Biochemist: The target is a bacterial DinB family protein, or possibly one domain of it.

Target sequence: MASPQTPLELIAGQLDWANTNINNNLDFIPDDKLDWKPAPEAKSVLEIINHAAATVNMFTLVAAGKPQTQLVPVTNREDAKALVTQIVGAHKEAIKNLDPSELGKMVELPIGPAPLSMVAGIPVVELVNHHGQITYIQTLLGDTQSHLVLG

Starting nanobody: DVQLVESGGGLVQPGGSLRLSCAASGRTFSIILMGWFRQAPGKAREFVVAISWRGVTYDAVSLEGRFTISRDNAKNTVYLQINSLRPEDTAVYYCASVDRRNSWILQLPSDATYWGQGTLVTVSS

Computed backbone of the complex, before any changes:
Amino acid sequence: MASPQTPLELIAGQLDWANTNINNNLDFIPDDKLDWKPAPEAKSVLEIINHAAATVNMFTLVAAGKPQTQLVPVTNREDAKALVTQIVGAHKEAIKNLDPSELGKMVELPIGPAPLSMVAGIPVVELVNHHGQITYIQTLLGDTQSHLVLG
Amino acid sequence: DVQLVESGGGLVQPGGSLRLSCAASGRTFSIILMGWFRQAPGKAREFVVAISWRGVTYDAVSLEGRFTISRDNAKNTVYLQINSLRPEDTAVYYCASVDRRNSWILQLPSDATYWGQGTLVTVSS
């Protein structure tokens, strides 16, 4: 567990964990259930993926100091898997070059100013939260097996 | 317990301009993003533009910068300036907003917490 890792390296590993587990769980949702909504006001698996990717992209662009842009929503399993991998890779790239002495610097988010360290780390929370929503949908569809990849 | 009321729609000629307004009322203190979607006849509701209460904007790439959002925080109102109008811009324009407890983005219809009733924009030659 303990290593000479920096906080940013730890975040990168957590992003990899989230990407692995979301990708794995997507393989256990039937194709015809990727758009299924548990209730009229709930999100489908694809809506969850598109929302999570758009949120991570927002934080990535703040971390990189770039203007905000919209992602194109994905409509199938393979594109959803690729999108999650893409946005994880982009966020890892954006944070690897951050100066650790600047992690306390305040930057603007839609919810208000936040430290750069929070901008770097929140995508982990976002992806893990939405991974949980996907696993809950899986359970509602009758698959009660854990598909978690721990290593 | 948030109400959104759009205004400013109407009939315009190609190449013209139009300014839409959306006023928010009610329990607005947790609204962090407001924006615009549109729905053309026979099509899905699509994202146009959003702005955070702190002025950060989010634009749909396909709209070529013809759509400009601004806000007046004192009035809890956002404005959509539509320039160089084209027949394909004909749609019902919907105001949408996001409660901070529900989402931090507004790019998909499912991100919205509250919706207005819509205002029709018709572009005809």
């Amino acid at each position: 567990m303990a290593s000479p890792q920096t906080p940013l390296e730890l975040i990168a590993g957590q992003l990899d964990w989230a990407n692995t587990n979301i990708n794995n769980n997507l393989d256990f949702i039937p194709d015809d259930k990727l758009d299924w909504k548990p209730a009229p006001e709930a999100k489908s698996v694809l809506e969850i993926i598109n929302h999570a990717a758009a949120t991570v992209n927002m934080f990535t662009l703040v971390a990189a100091g770039k203007p905000q842009t919209q992602l194109v929503p994905v409509t199938n399993r393979e594109d959803a898997k690729a999108l999650v991998t893409q946005i994880v890779g982009a966020h890892k790239e954006a944070i690897k070059n951050l100066d650790p002495s600047e992690l306390g610097k305040m930057v603007e988010l839609p919810i208000g100013p936040a430290p750069l360290s929070m901008v770097a780390g929140i995508p982990v929370v976002e992806l893990v939260n939405h991974h949980g929503q996907i696993t809950y949908i899986q359970t509602l569809l009758g698959d009660t097996q854990s598909h978690l990849v721990l290593g | 317990d948030v109400q959104l009321v759009e205004s400013g729609g109407g009939l315009v000629q190609p190449g013209g301009s139009l300014r839409l307004s959306c006023a928010a009322s009610g329990r607005t203190f947790s609204i962090i993003l407001m924006g615009w979607f549109r729905q053309a006849p026979g099509k899905a509701r699509e994202f146009v533009v959003a702005i955070s209460w702190r002025g950060v904007t989010y634009d749909a790439v396909s709209l070529e910068g013809r759509f400009t959002i601004s806000r007046d925080n004192a009035k809890n109102t956002v404005y959509l300036q539509i320039n160089s109008l084209r027949p394909e811009d004909t749609a019902v324009y919907y105001c949408a907003s996001v409660d901070r407890r529900n989402s931090w983005i507004l790019q998909l219809p499912s991100d919205a917490t509250y919706w207005g009733q819509g205002t029709l924009v018709t572009v005809s030659s």

Where is the site?

Structural biologist: It spans a helical face of the target, including H51, A54, M58 and F59, and the stretches around Q70 and P110. Every structure and binding effect here is a model's prediction, with no assay behind it. Numbering is sequential along each chain, not by antibody convention. Swaps are always in the nanobody, and the residues they touch are the target's.

Biochemist: V56 in CDR2 grazes Q68. Is V56I deleterious to binding?

Structural biologist: No, it is predicted to be about neutral. Isoleucine reaches the target's E108, while I32 replaces S52 against P110, apparently an even trade. The starting design remains the incumbent.

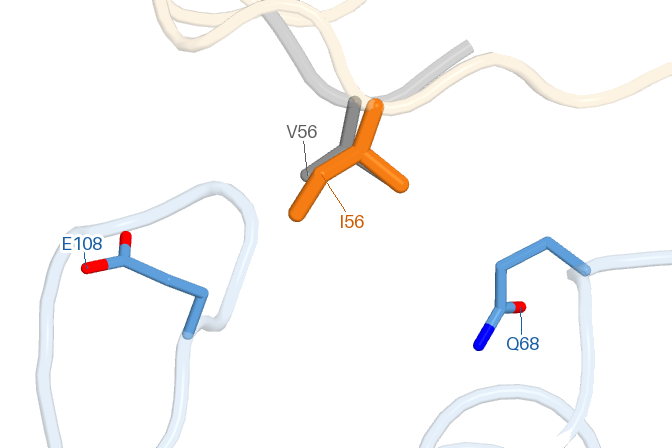
V56I with target Q68 and E108; in close-ups, old side chains are gray, new ones orange and target residues blue. Each close-up shows one of several predicted models, with close polar atoms joined by dashes; a bond that most other predictions lack is treated as absent in the text.

Biochemist: In CDR3, W104 lies against F59 and I111, and I105 against H51, A54, T55 and M58. D59 skims Q70, and S110 skims K43 and E47. What is the expected effect of D59E, W104Y, I105R and S110Q?

Structural biologist: Expected to diminish binding greatly, with no reliable pose. Arginine on a largely nonpolar patch is one suspect, but four swaps obscure the cause.

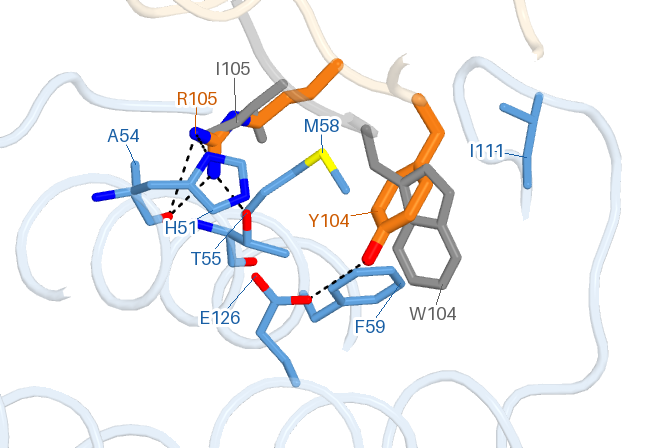
W104Y and I105R with target H51, A54, T55, M58 and F59.

Biochemist: L33 in CDR1 meets P110. R54 salt-bridges to E108 and touches G112 and P113. S103 grazes H51, and L108 meets N50 and P73. Do L33A, R54I, S103A and L108N improve affinity?

Structural biologist: No, predicted affinity drops sharply, and the mutant has no convincing placement. Losing two leucines and a salt bridge may remove too much support.

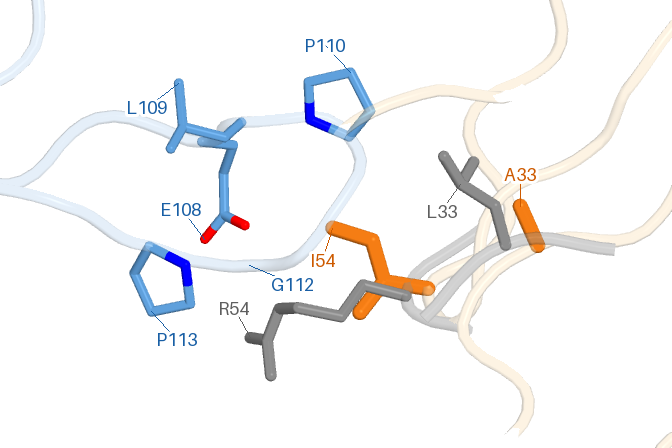
R54I and L33A with target E108, P110, G112 and P113.

Biochemist: If we introduced only R54I, replacing that E108 partner, should we expect improvement?

Structural biologist: No, expect a decline. Isoleucine keeps only G112, and CDR3 loses some contact with H51 and P73. New hydrogen bonds to the target backbone seemingly cannot repay these losses and the missing charge pair.

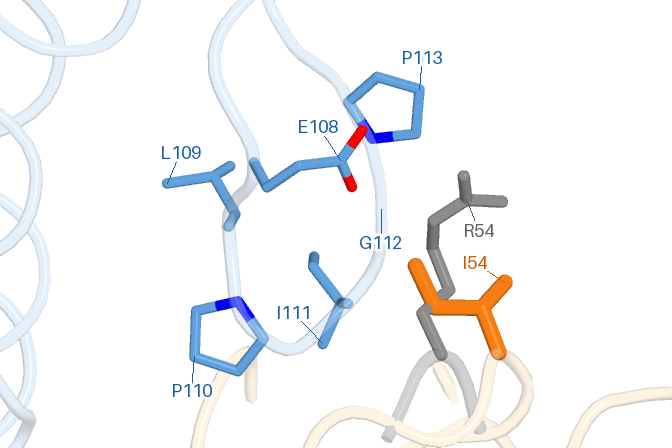
R54I with target E108 through P113.

Biochemist: W53 brushes P110, R54 pairs with E108, and I105 covers the helical face. Are W53R, R54K and I105V deleterious?

Structural biologist: No, they are predicted to be advantageous, and this mutant becomes the incumbent. R53 has no lasting contact, K54 touches E108 without a salt bridge, and V105 keeps A54, T55 and M58. Valine may suffice on that patch, but no single swap can take the credit.

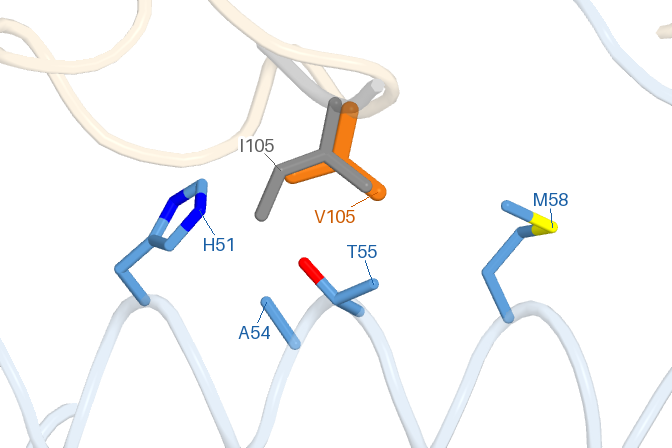
I105V with target H51, A54, T55 and M58.

Biochemist: Y58 rests on Q68, W104 on F59 and I111, and D111 hydrogen-bonds to H51. What should Y58S, W104F and D111E do?

Structural biologist: They are expected to diminish binding. F104 and E111 keep their predecessors' partners, but S58 loses Q68 and K54 leaves E108. The missing tyrosine ring is a plausible cost.

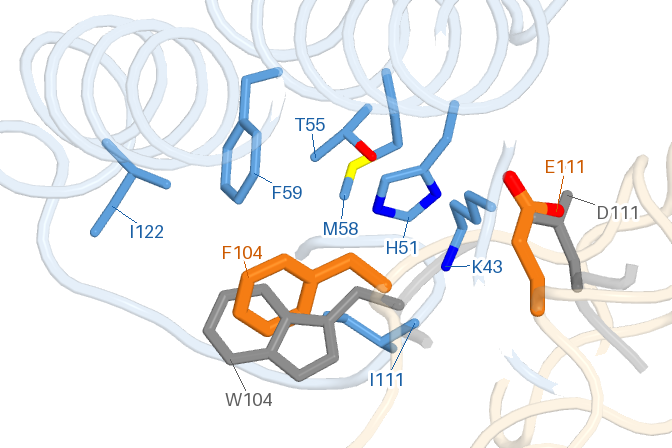
W104F and D111E with target H51, T55, F59 and I111.

Biochemist: L33 meets P110, V56 grazes Q68, W104 meets F59 and I111, and L108 meets N50 and P73. Does affinity improve with L33A, V56G, W104I and L108F?

Structural biologist: No, computed affinity falls steeply, and the pose is uncertain. Smaller residues at 33 and 104 may leave the target's P110 and I111 poorly covered.

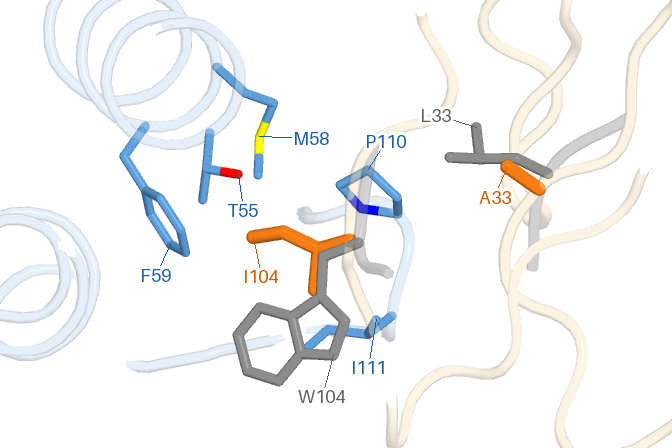
W104I and L33A with target F59, P110 and I111.

Biochemist: I32 touches P110 and I111, L33 touches P110, S110 skims K43, and D111 bonds to H51. Should we expect improvement from I32P, L33Y, S110N and D111L?

Structural biologist: No, expect a large decline, with no dependable pose. Leucine cannot make aspartate's hydrogen bond, and proline might distort CDR1.

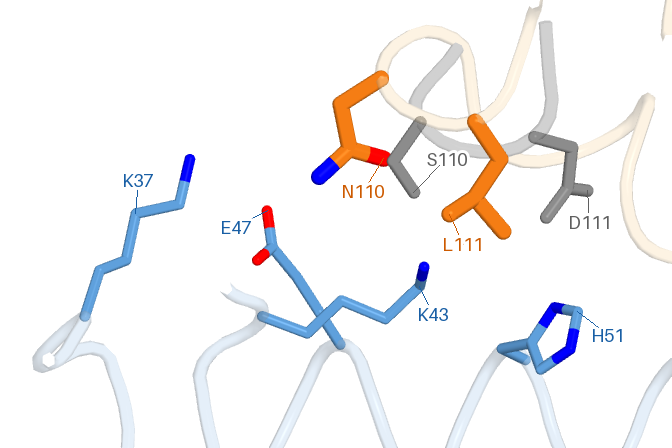
D111L and S110N, laid onto the earlier design's pose, with target K43, E47 and H51.

Biochemist: L33 sits against P110, while R100, S103 and S110 only graze I111, H51 and K43, respectively. Are L33F, R100P, S103A and S110E deleterious?

Structural biologist: No, the prediction is favorable, and this is the new incumbent. F33 lies against I111, P100 makes no steady contact, and A103 still grazes H51. E110 meets K43, though close to the like-charged E47. S52 and K54 gain hydrogen bonds to P110's backbone, while K54 leaves E108. A closer fit to that loop may explain the shared gain.

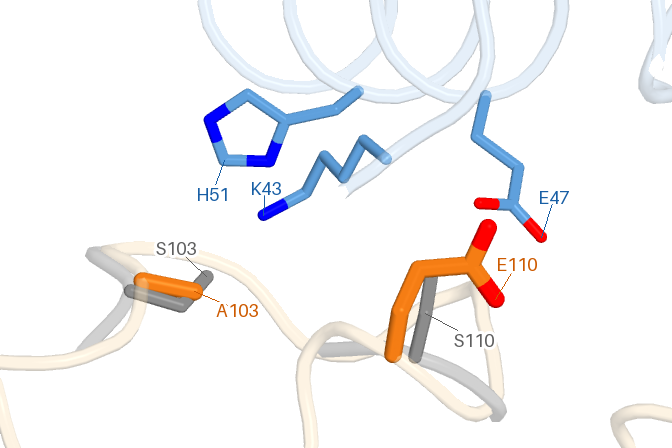
S110E and S103A with target K43, E47 and H51.

Biochemist: T57 brushes Q68, V105 touches A54 and M58, and E110 adjoins K43 and E47. What is expected from T57Q, V105I and E110K?

Structural biologist: Much weaker predicted binding. Q57 and I105 keep the same partners. K110 salt-bridges to E47 but approaches the positive K37, and both hydrogen bonds to P110 vanish, along with F33's contact. The new charge pair may come at the expense of the fit elsewhere.

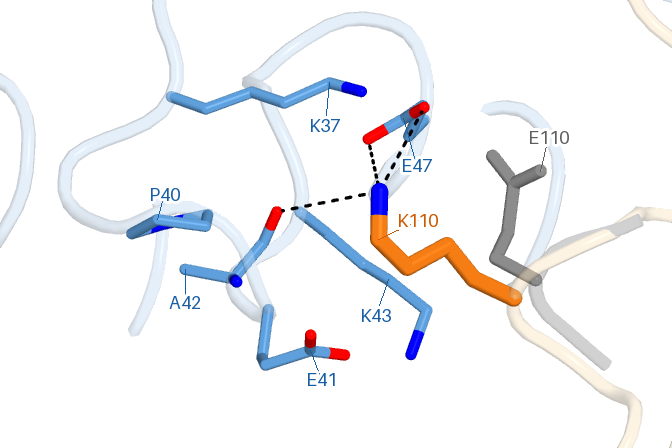
E110K with target K37, E41, A42, K43 and E47.

Biochemist: T57 skims Q68, Y58 meets Q68 and T69, and E110 adjoins K43 and E47. Q107 touches A54 and Q70 and hydrogen-bonds to the backbone of T69 and L71. Do T57V, Y58F, Q107E and E110T improve affinity?

Structural biologist: No, modelled affinity drops heavily. V57 loses contact, F58 trades T69 for Q70 and P110, and T110 keeps K43. E107 bonds only to Q70, and framework residues F47 and V61 release that residue. Glutamate lacks glutamine's hydrogen-bond donor, which may loosen this loop contact.

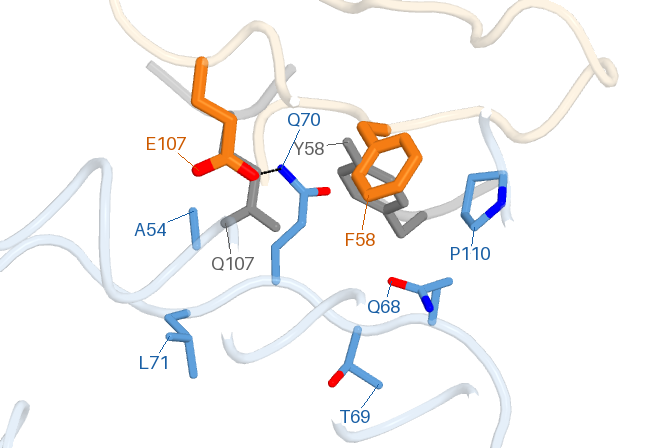
Y58F and Q107E with target Q68, T69, Q70 and L71.

Biochemist: A103 grazes H51, W104 meets F59, I111 and I122, and L108 meets N50, H51 and P73. With A103S, W104D and L108E, should the binder improve?

Structural biologist: No, expect a steep decline, and no trustworthy pose. Two carboxylates replace hydrophobic contacts, and burying them is probably costly.

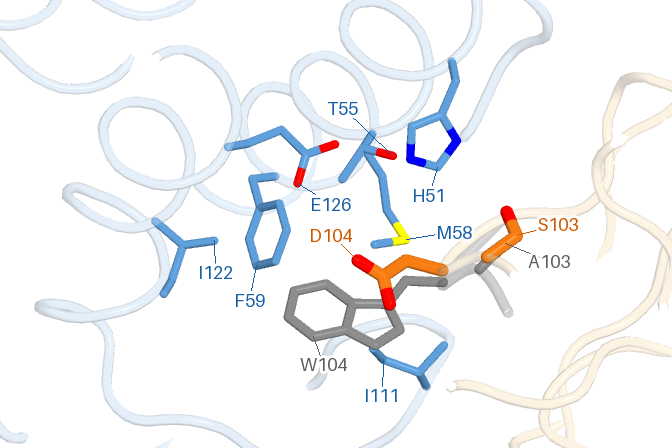
W104D and A103S with target H51, F59, I111 and I122.

Biochemist: F33 touches I111, S52 bonds to P110, W104 occupies the patch by F59, and Q107 bonds to T69 and L71. Are F33A, S52P, W104I and Q107A deleterious?

Structural biologist: Yes, severely so in the prediction, which finds no clear docking. Two aromatic and two hydrogen-bonding side chains go together, so the blame cannot be divided.

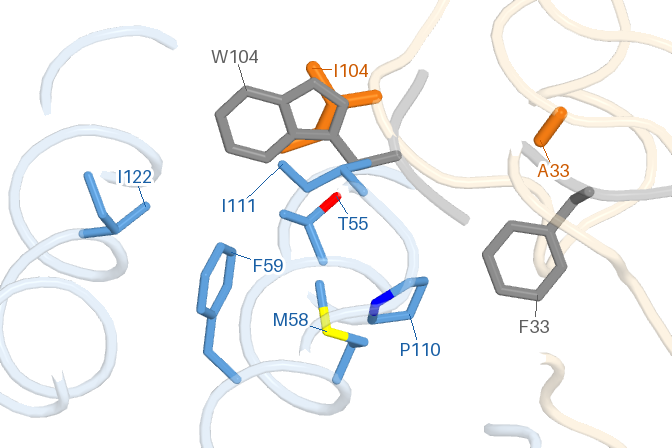
W104I and F33A with target F59, P110, I111 and I122.

Biochemist: What is the expected effect of S52Y alone, given serine's bond to the P110 backbone?

Structural biologist: Expected to diminish binding greatly. Tyrosine touches P110 but loses the bond, and K54 comes away from P110 and G112. The ring is probably too bulky for this close approach.

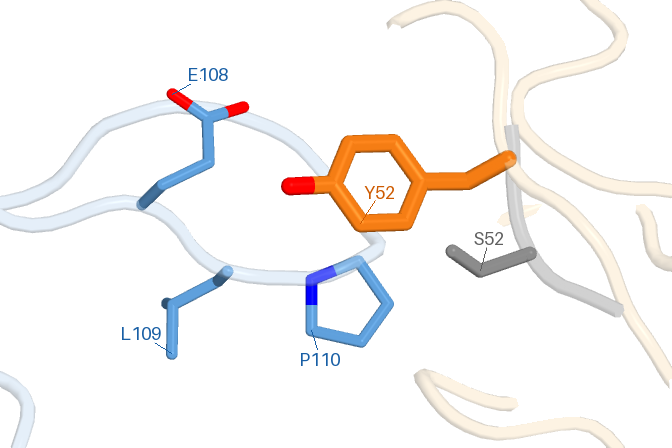
S52Y with target E108, L109 and P110.

Biochemist: Y58 lies along Q68 and T69. Does Y58S by itself improve affinity?

Structural biologist: No, predicted affinity plunges, and the pose becomes unreliable. Serine keeps a hydroxyl but is presumably too short to reach the loop, which also fits the earlier mutant containing it.

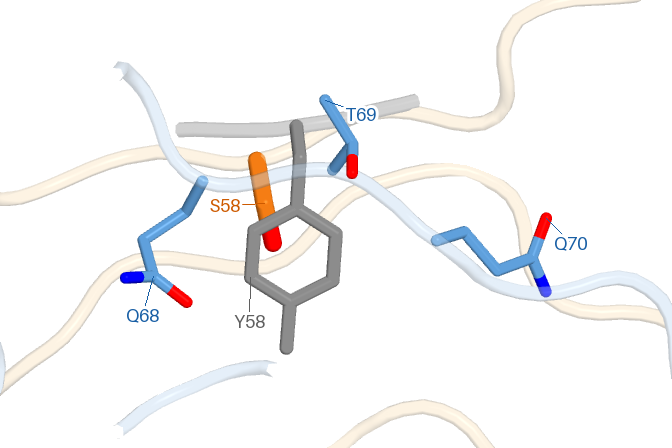
Y58S with target Q68, T69 and Q70.

Biochemist: V56 touches Q68 and P110, L108 touches N50, H51 and P73, and D111 bonds to H51. Should V56G, L108Y and D111Y bring improvement?

Structural biologist: No, expect a major decline, without a credible pose. Two tyrosines may crowd the helix, while glycine gives up valine's contacts.

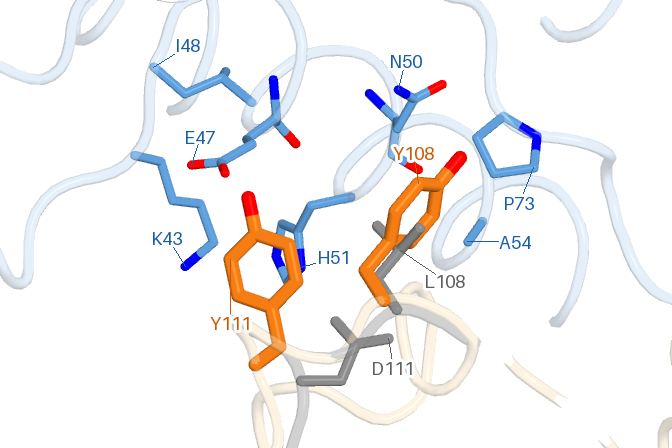
L108Y and D111Y, laid onto the earlier design's pose, with target N50, H51 and P73.

Biochemist: S52 bonds to P110, T57 skims Q68, W104 meets F59, I111 and I122, and L108 meets N50, H51 and P73. Are S52H, T57S, W104F and L108I deleterious?

Structural biologist: Yes, strongly, by prediction, and no pose is convincing. Histidine may crowd position 52 as tyrosine seems to, though the other swaps could contribute.

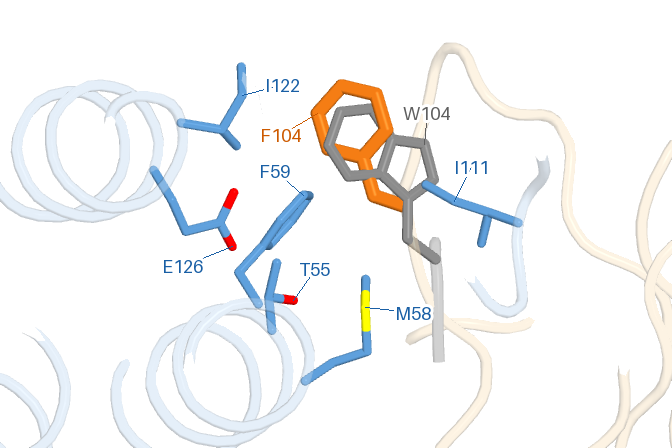
W104F with target F59, I111 and I122.

Biochemist: And what is expected of L108I alone, at that same contact with N50, H51 and P73?

Structural biologist: Expected to enhance binding, so it becomes the incumbent. I108 keeps N50 and H51 but releases P73, and K54 loses its backbone bond. D111 gains a salt bridge to K43 and fuller contact with H51. The different branching may let CDR3 settle better against the helix.

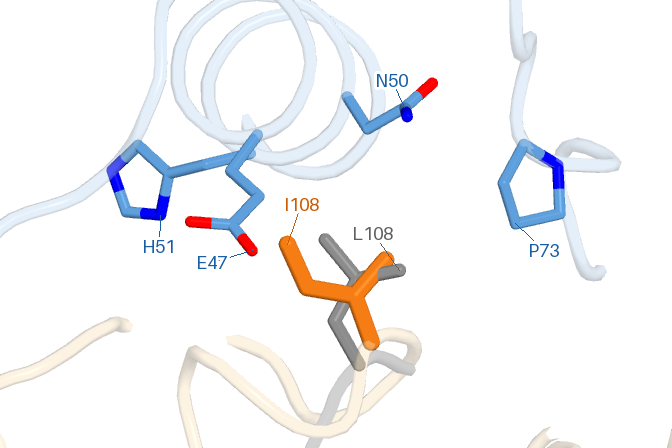
L108I with target E47, N50, H51 and P73.

Biochemist: Which design is best overall?

Structural biologist: That one, carrying L33F, W53R, R54K, R100P, S103A, I105V, L108I and S110E. Its interface is modelled confidently, and its predicted binding far exceeds the starting design's.

Final sequence: DVQLVESGGGLVQPGGSLRLSCAASGRTFSIIFMGWFRQAPGKAREFVVAISRKGVTYDAVSLEGRFTISRDNAKNTVYLQINSLRPEDTAVYYCASVDPRNAWVLQIPEDATYWGQGTLVTVSS

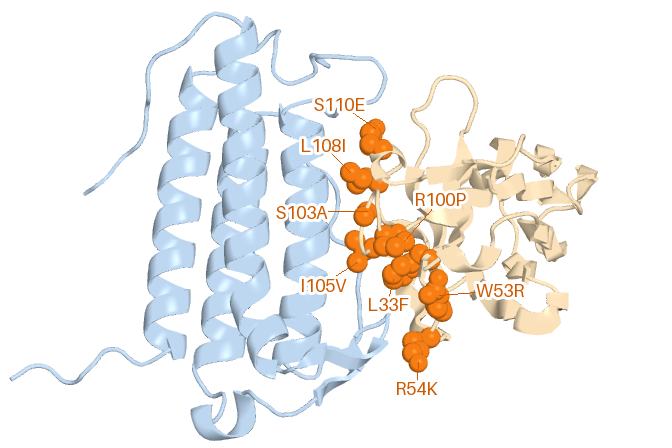
The final complex, with the target pale blue, the binder pale orange and side chains that differ from the start as orange spheres.

Biochemist: What does this target want from a binder?

Structural biologist: The predictions favor hydrophobic cover for the target's F59, P110 and I111, supplied by the binder's F33 and W104, and compact branched residues at 105 and 108 against the helical face. They favor a small hydrogen-bonding serine at 52, lysine at 54, and Y58 and Q107 along the target's Q68 to L71 loop. Acidic residues at binder positions 110 and 111 suit the target's K43 and H51.

Single swaps argue against bulk at 52, isoleucine at 54 and a short side chain at 58. Combined swaps suggest, less firmly, keeping W104 and Q107, avoiding charges at 104, 105 and 108, and avoiding lysine at 110.